Nanobody mutations against a STAS/SEC14 domain-containing protein

The target is a bacterial STAS/SEC14 domain-containing protein.

Target sequence: MFEITQCGDNRIDMSFGGKLDSEEMKALLDEFVDKTKDVENGTMLYTIHEFDFPTLSAIGVELTRLPELFRHTRKFKKVAVLAEQQWIRKISELEGMLFPGLDIKGFPPNDTENAEAWLTQ

Starting nanobody sequence: EVQLVESGGGLVQPGGSLRLSCAASGRTSSILVMAWFRQAPGQEREFVAGIIWDDGSTLYADSVRGRFTNSRDNSKNTLYLQMNSLRAEDTAVYYCAAWEKVLFHWIFTGAGADYWGQGTLVTVSS

Predicted complex (target, then binder):
């Protein structure tokens, strides 16, 4: 399941949890593209609840949409990731290295105040 | 370029232990993540354990949590998998994989891995 919220001022809040199958991945990608189309130098609070491994078919959907995903991800300058597991936070930060000008930083779920402060720096 | 060579597989009785090694050679300084996968005959390859190379953070598949331990030795560029309390369903060829670029969901399926080892066979049999 997922939720994407346009918060104004080039701010997106996004959350997801559980297992992503191909239909859910398609819906997520469609909504992400739609809700980020007008973002410039955006910031995002990205909450990962209960992580589970996606299906192989979901990865296939993501692969077919990579150019569009990259184009829309580059609209952001900072992404704060709230996640319980340190490994999840670190993997997200490493993904950010693919995007010049984008910083991704992980925070524990109870650390929303520091995440918000970091996003506005 | 990087070469990955697995070793340590063999035949072991249920309840036994094995330690697998994956030695990385070549231009290894750009590797960000390494992981173990396994594939039993007639089944798809499945994620076993992953490690973030620079800080040693690990993630395990639920089926091996508590029994397997992932670790690394930076001085030898070697990834280890200590496998304890082995069961018949752990029988598989075990593969080592490495990534120089990470997309979040790809690690768990092996997608986008830049390098793979040849595999080492583990057989758990009475």
């Amino acid at each position: 399941m997922f939720e994407i919220t346009q918060c104004g001022d080039n701010r997106i809040d996004m959350s997801f949890g559980g297992k992503l199958d191909s239909e859910e991945m398609k819906a997520l990608l469609d909504e992400f593209v739609d809700k980020t189309k007008d973002v410039e130098n955006g910031t995002m609070l990205y909450t990962i609840h209960e992580f589970d491994f996606p299906t192989l078919s979901a990865i296939g959907v993501e692969l077919t949409r990579l150019p569009e995903l990259f184009r829309h991800t580059r609209k952001f300058k900072k992404v704060a990731v709230l996640a319980e597991q340190q490994w999840i936070r670190k993997i997200s930060e490493l993904e950010g290295m693919l995007f010049p000008g984008l910083d991704i930083k992980g925070f524990p779920p109870n650390d929303t105040e520091n995440a918000e402060a970091w996003l506005t720096q | 370029e990087v070469q990955l060579v697995e070793s340590g597989g063999g035949l072991v009785q249920p309840g036994g232990s094995l330690r697998l090694s994956c030695a990385a050679s070549g231009r290894t300084s750009s590797i960000l993540v390494m992981a173990w996968f396994r594939q039993a005959p007639g089944q798809e390859r499945e994620f076993v354990a992953g490690i973030i190379w620079d800080d040693g953070s690990t993630l395990y598949a639920d089926s091996v949590r508590g029994r397997f331990t992932n670790s690394r030795d930076n001085s030898k560029n070697t990834l280890y998998l200590q496998m304890n309390s082995l069961r018949a369903e752990d029988t598989a060829v075990y593969y080592c994989a490495a990534w120089e670029k990470v997309l979040f969901h790809w690690i768990f399926t092996g997608a986008g891995a830049d390098y793979w080892g040849q595999g080492t066979l583990v057989t758990v049999s009475s």

Every structure and change in binding described here is a computed prediction, not a measurement.

1. Problem: How would binding shift if the binder took on L59F in CDR2? Solution: It is predicted to strengthen. Leucine rests against target F53 and W87, whereas phenylalanine meets W87 and I91, a hydrophobic helix surface that may suit a ring. Binder D55 also gains a hydrogen bond to target Q86, although some CDR3 contacts lapse. This variant becomes the parent, the design on which further mutations are made.

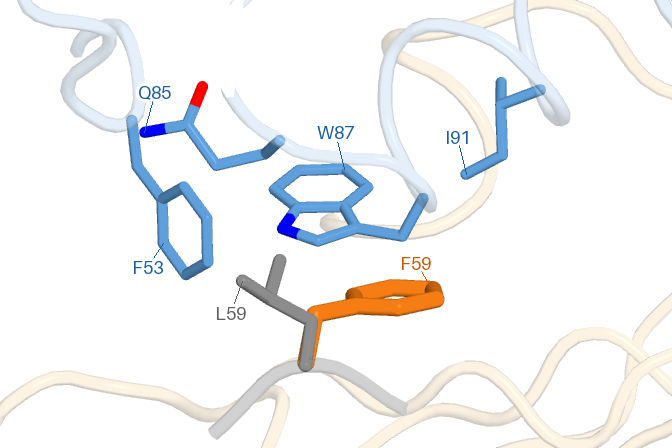
L59F, with the old side chain gray, the new one orange, and target F53, Q85, W87 and I91 blue. Each close-up shows one of several predicted models, with close polar atoms joined by dashes; the text follows the consensus of the predictions, so the two can differ.

2. Problem: How is the thermodynamic favourability of binding affected by T109V in CDR3? Solution: It is predicted to fall sharply. Threonine sits against target I59, but valine only grazes target F53 and P54. The binder shifts, and its D55 and S57 lose their hydrogen bonds to target Q86. Valine resembles threonine in shape, which suggests that the hydroxyl matters. The parent keeps T109.

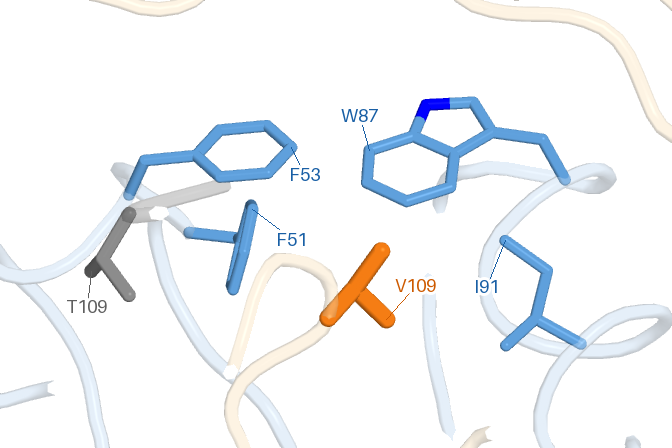
T109V near target F51, F53, W87 and I91, with the old binder overlaid on the new pose.

3. Problem: Does the W106M variant, altered in CDR3, represent an improvement in binding? Solution: Yes, a predicted improvement. Tryptophan touches target helix residues L63 and L66, while methionine keeps only L63, and binder L103 also loses target L66. A slimmer, flexible side chain may fit more easily, but the contacts do not explain the gain. W106M joins L59F in the parent.

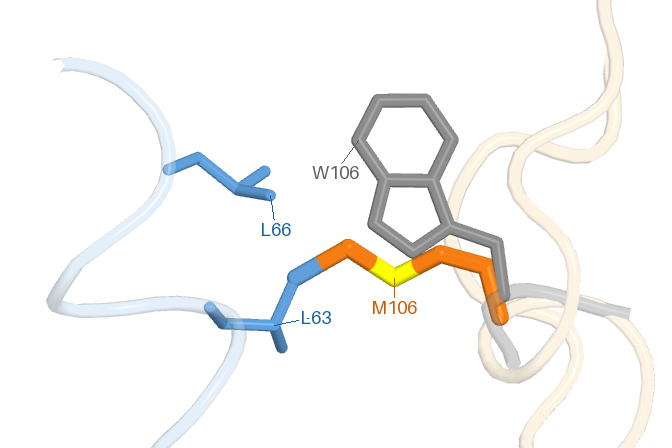
W106M beside target L63 and L66.

4. Problem: Is the T109L variant a poorer binder than the parent? Solution: Yes, it is predicted to be far poorer. The CDR3 threonine contacts target I59, whereas the leucine variant cannot be placed reliably. Like valine, leucine lacks a hydroxyl, and its bulk may add crowding. The parent is unchanged.

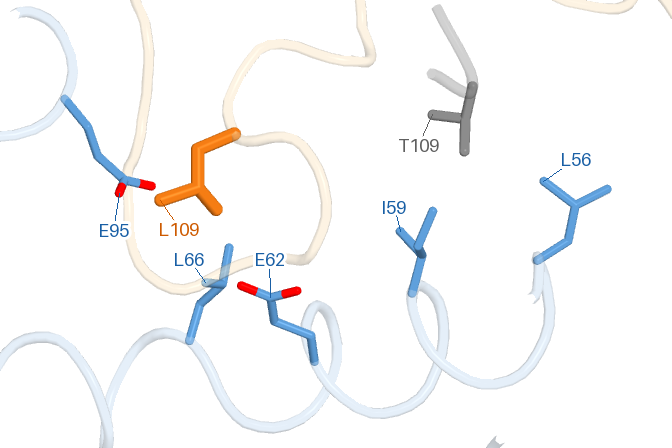
T109L overlaid on the earlier pose, with target L56, I59, E62, L66 and E95.

5. Problem: How would binding shift with I52D in the binder's CDR2? Solution: It is expected to weaken greatly. Isoleucine lies along target helix residues W87, K90 and I91, and with aspartate no dependable binding arrangement emerges. A short, charged side chain probably suits this largely nonpolar patch poorly, despite the nearby lysine. I52 stays.

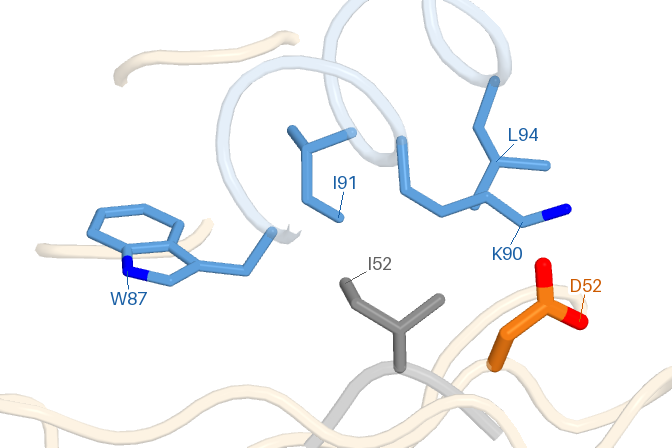
I52D with target W87, K90, I91 and L94.

6. Problem: What does I52E do to the favourability of binding? Solution: It goes down in the prediction. Glutamate keeps isoleucine's contacts with target K90 and I91 and adds L94, but loses W87. Its longer chain may allow some packing while holding the charge farther out, which would explain a milder penalty than aspartate's. The parent retains isoleucine.

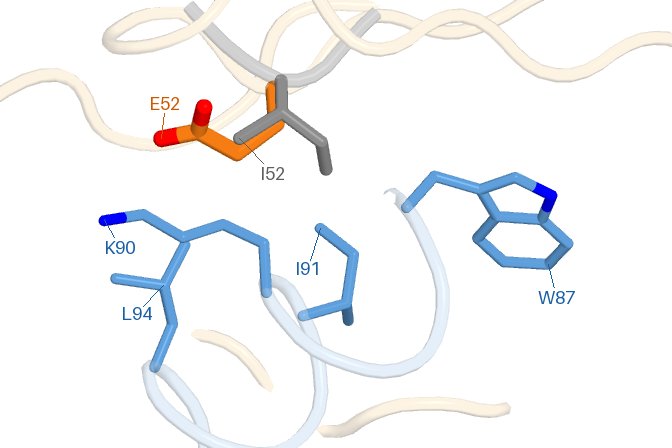
I52E beside target W87, K90, I91 and L94.

7. Problem: Does V33W in CDR1 improve binding? Solution: No, a large regression is predicted. Valine only brushes target L94, and the tryptophan variant has no trustworthy placement. A light contact need not mean spare room, and the large ring may simply not fit. The mutation is dropped.

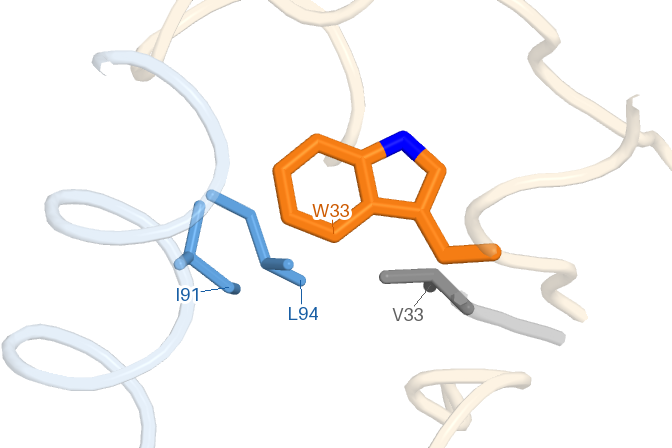
V33W near target I91 and L94.

8. Problem: Is the F59D variant a poorer binder than the parent? Solution: Yes, much poorer as modelled. The CDR2 phenylalanine touches target W87 and I91, while aspartate reaches only W87. Among other rearrangements, the salt bridge to target K90 passes from binder D54 to D55, and binder S57 loses target W87. Putting a charge in place of a ring on this hydrophobic surface is the likely cost. F59 stays.

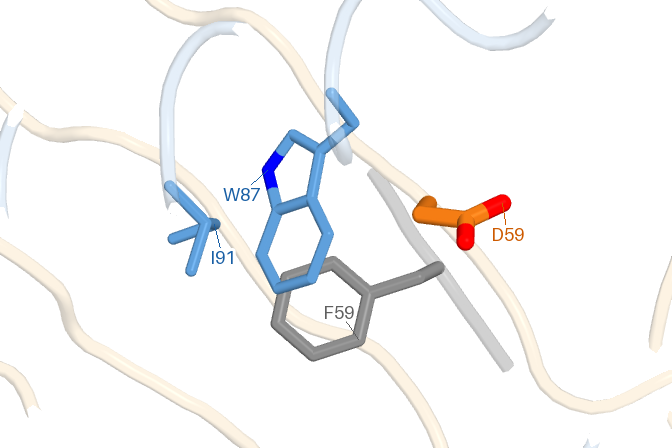
F59D with target W87 and I91.

9. Problem: How would binding shift if CDR3 took on F104K? Solution: It is predicted to weaken severely. Phenylalanine nestles among target F51, W87, I88 and I91, and its backbone forms a hydrogen bond to target E95. With lysine, the binder's position becomes uncertain, plausibly because this hydrophobic pocket accommodates a charge poorly. The parent keeps F104.

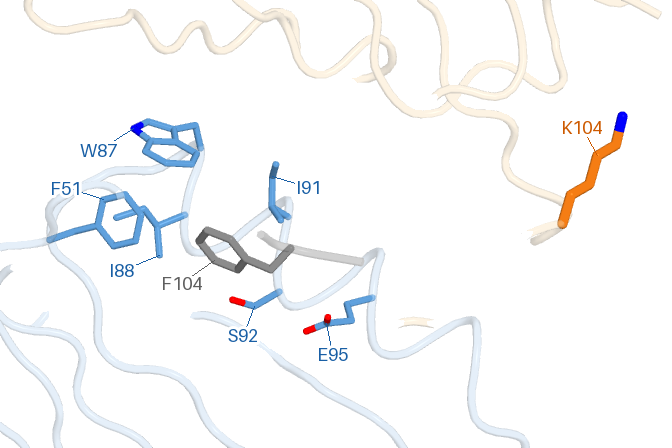
F104K overlaid on the earlier pose, with target F51, W87, I88, I91, S92 and E95.

10. Problem: How is the favourability of binding affected by T109S? Solution: It is computed to go up. Both side chains touch target I59, so the contacts alone do not explain the gain. Given the valine and leucine results, a reasonable inference is that this CDR3 position prefers a hydroxyl with little bulk. T109S joins L59F + W106M in the parent.

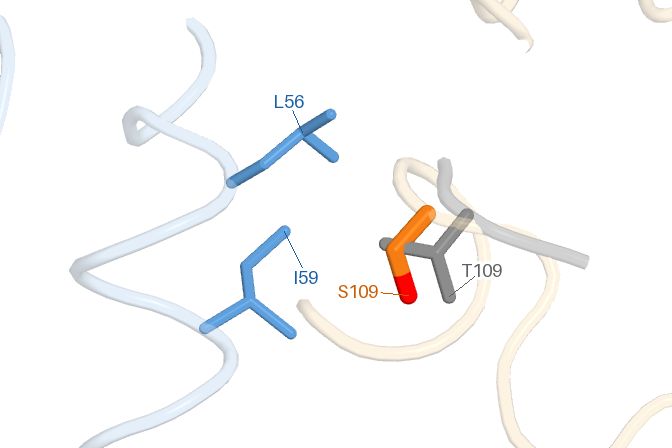
T109S beside target L56 and I59.

11. Problem: Does L103E in CDR3 represent an improvement? Solution: No, predicted binding is about the same. Leucine contacts target F70, E95 and L98. Glutamate exchanges L98 for L66 and brings its negative charge near target E62 and E95, while binder L32 gains target M97. The new packing may offset the repulsion. The parent retains L103.

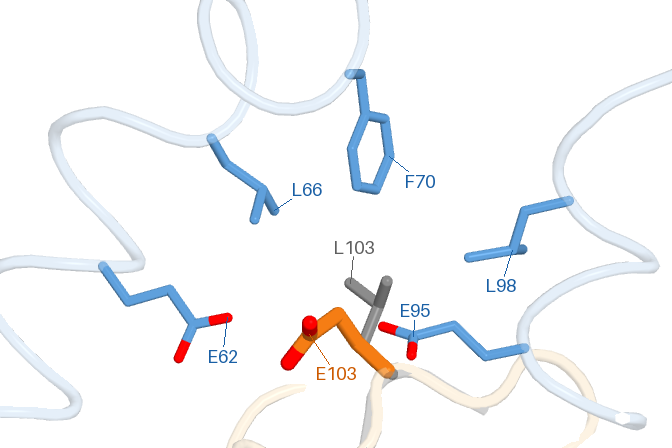
L103E among target E62, L66, F70, E95 and L98.

12. Problem: Is the S109V variant a poorer binder than the parent? Solution: Yes, it is expected to be far poorer. Serine rests on target I59, but valine leaves the binder without a convincing placement. This fits the idea that a small, polar side chain belongs here. S109 stays.

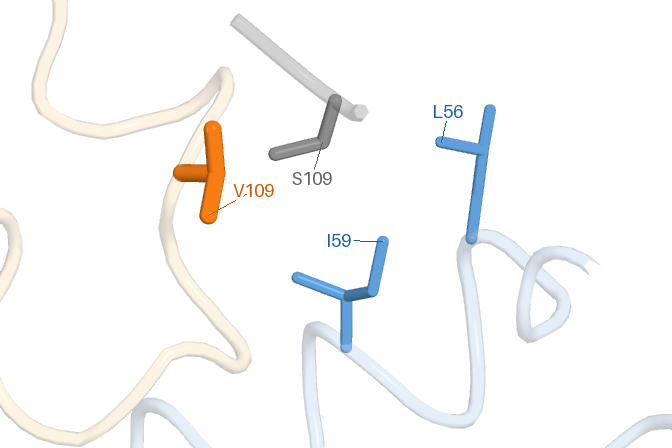
S109V overlaid on the earlier pose, with target L56 and I59.

13. Problem: How would binding shift if the binder took on F59L? Solution: It is predicted to weaken greatly. Restoring the original leucine keeps target W87 but trades I91 for F53, and binder M106 loses target I59 and E62. The CDR2 ring may therefore help to seat CDR3 as well. The parent keeps F59.

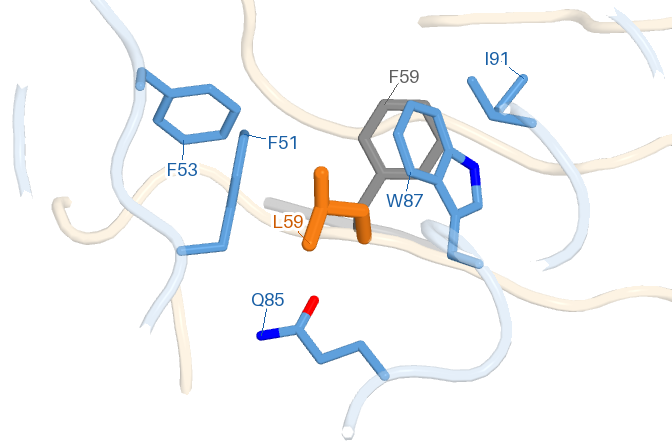
F59L with target F51, F53, Q85, W87 and I91.

14. Problem: How does F104Y affect the thermodynamic favourability of binding? Solution: It drops steeply in the prediction. Phenylalanine contacts target F51, W87, I88 and I91, whereas tyrosine keeps only I91 and loses the backbone hydrogen bond to target E95. Binder L103 does gain target L66, but the pocket seems unable to accept even an added hydroxyl. F104 remains.

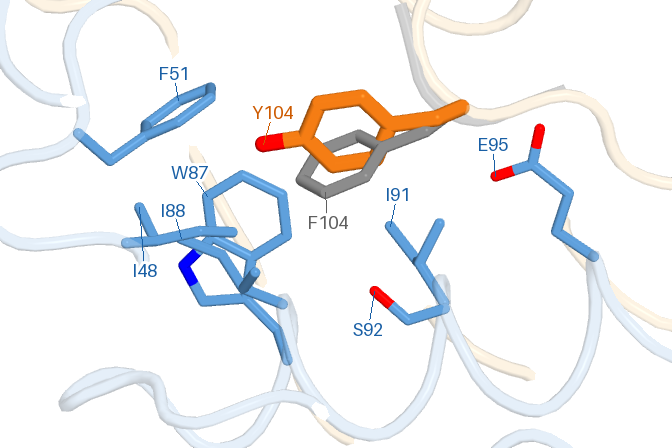
F104Y among target I48, F51, W87, I88, I91, S92 and E95.

15. Problem: Is the F59V variant an improvement? Solution: No, it is a large predicted regression. Like leucine, valine touches target F53 and W87 and misses I91. Hydrophobicity alone appears insufficient, since only phenylalanine among the residues tried here spans target W87 and I91. The parent is unchanged.

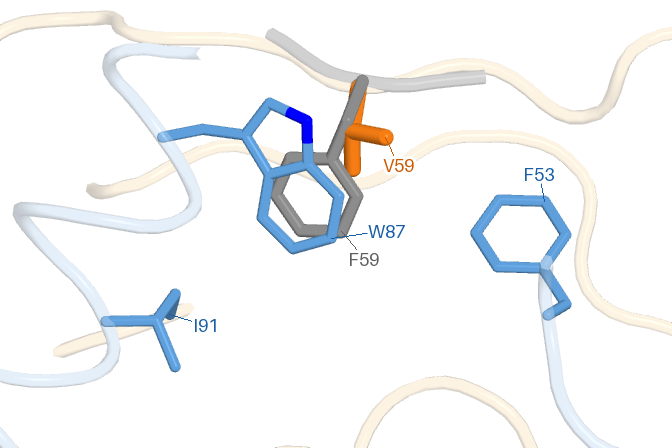
F59V beside target F53, W87 and I91.

16. Problem: Does the L103M variant bind more poorly than the parent? Solution: Yes, far more poorly as modelled. Methionine touches the same target residues as leucine, F70, E95 and L98. Elsewhere, binder S57 loses target W87 and binder M106 loses target I59. The effect may be indirect, but the contacts do not clearly explain why glutamate is tolerated and methionine is not. L103 stays.

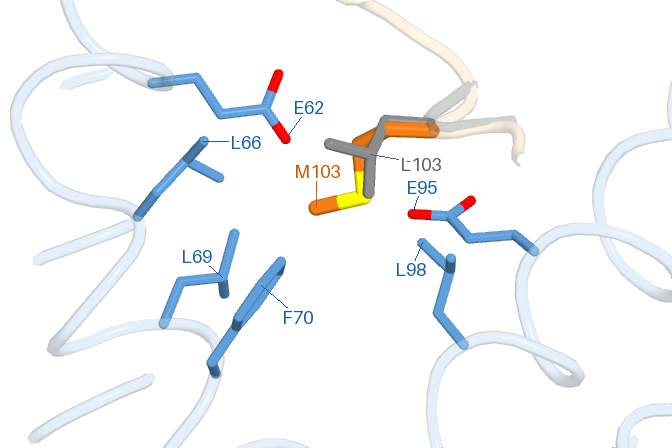
L103M with target E62, L66, L69, F70, E95 and L98.

17. Problem: How would binding shift with I107N in CDR3? Solution: It is expected to weaken sharply. Isoleucine leans on target I91, and the asparagine variant cannot be positioned with any certainty. A polar amide is probably a poor substitute against this nonpolar part of the helix. The parent keeps I107.

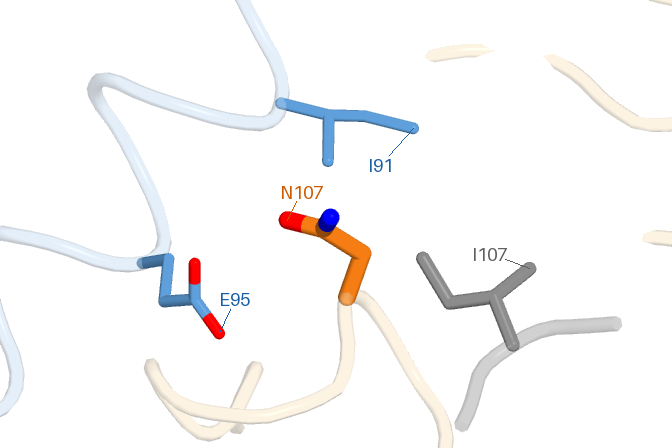
I107N overlaid on the earlier pose, with target I91 and E95.

The best design overall carries L59F + W106M + T109S. It is predicted to bind far better than the starting nanobody, and its interface is modelled with confidence.

Final sequence: EVQLVESGGGLVQPGGSLRLSCAASGRTSSILVMAWFRQAPGQEREFVAGIIWDDGSTFYADSVRGRFTNSRDNSKNTLYLQMNSLRAEDTAVYYCAAWEKVLFHMIFSGAGADYWGQGTLVTVSS

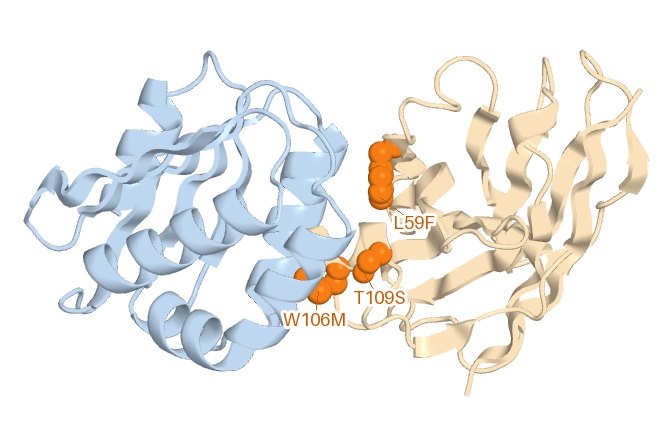
The final complex, with the target pale blue, the binder pale orange, and the side chains from L59F + W106M + T109S as orange spheres.

The predictions favour a binder that covers the target's hydrophobic helix face at W87, I88 and I91, along with its loop residues F51 and F53. On the binder, this calls for phenylalanine at 59 and 104 and isoleucine at 52 and 107. Binder F108 also lies on this surface, and binder D54 forms a salt bridge with target K90, though neither is tested by mutation.

Against target I59, E62 and L63, the predictions favour less bulk, with flexible methionine at binder position 106 and small, hydroxyl-bearing serine at 109. At binder position 103, which faces target F70 and E95, leucine and glutamate fare about equally.

The binder changes that the predictions warn against are acidic residues at 52 or 59, aliphatic replacements for the ring at 59, lysine or tyrosine at 104, asparagine at 107, valine or leucine at 109, methionine at 103 and tryptophan at 33.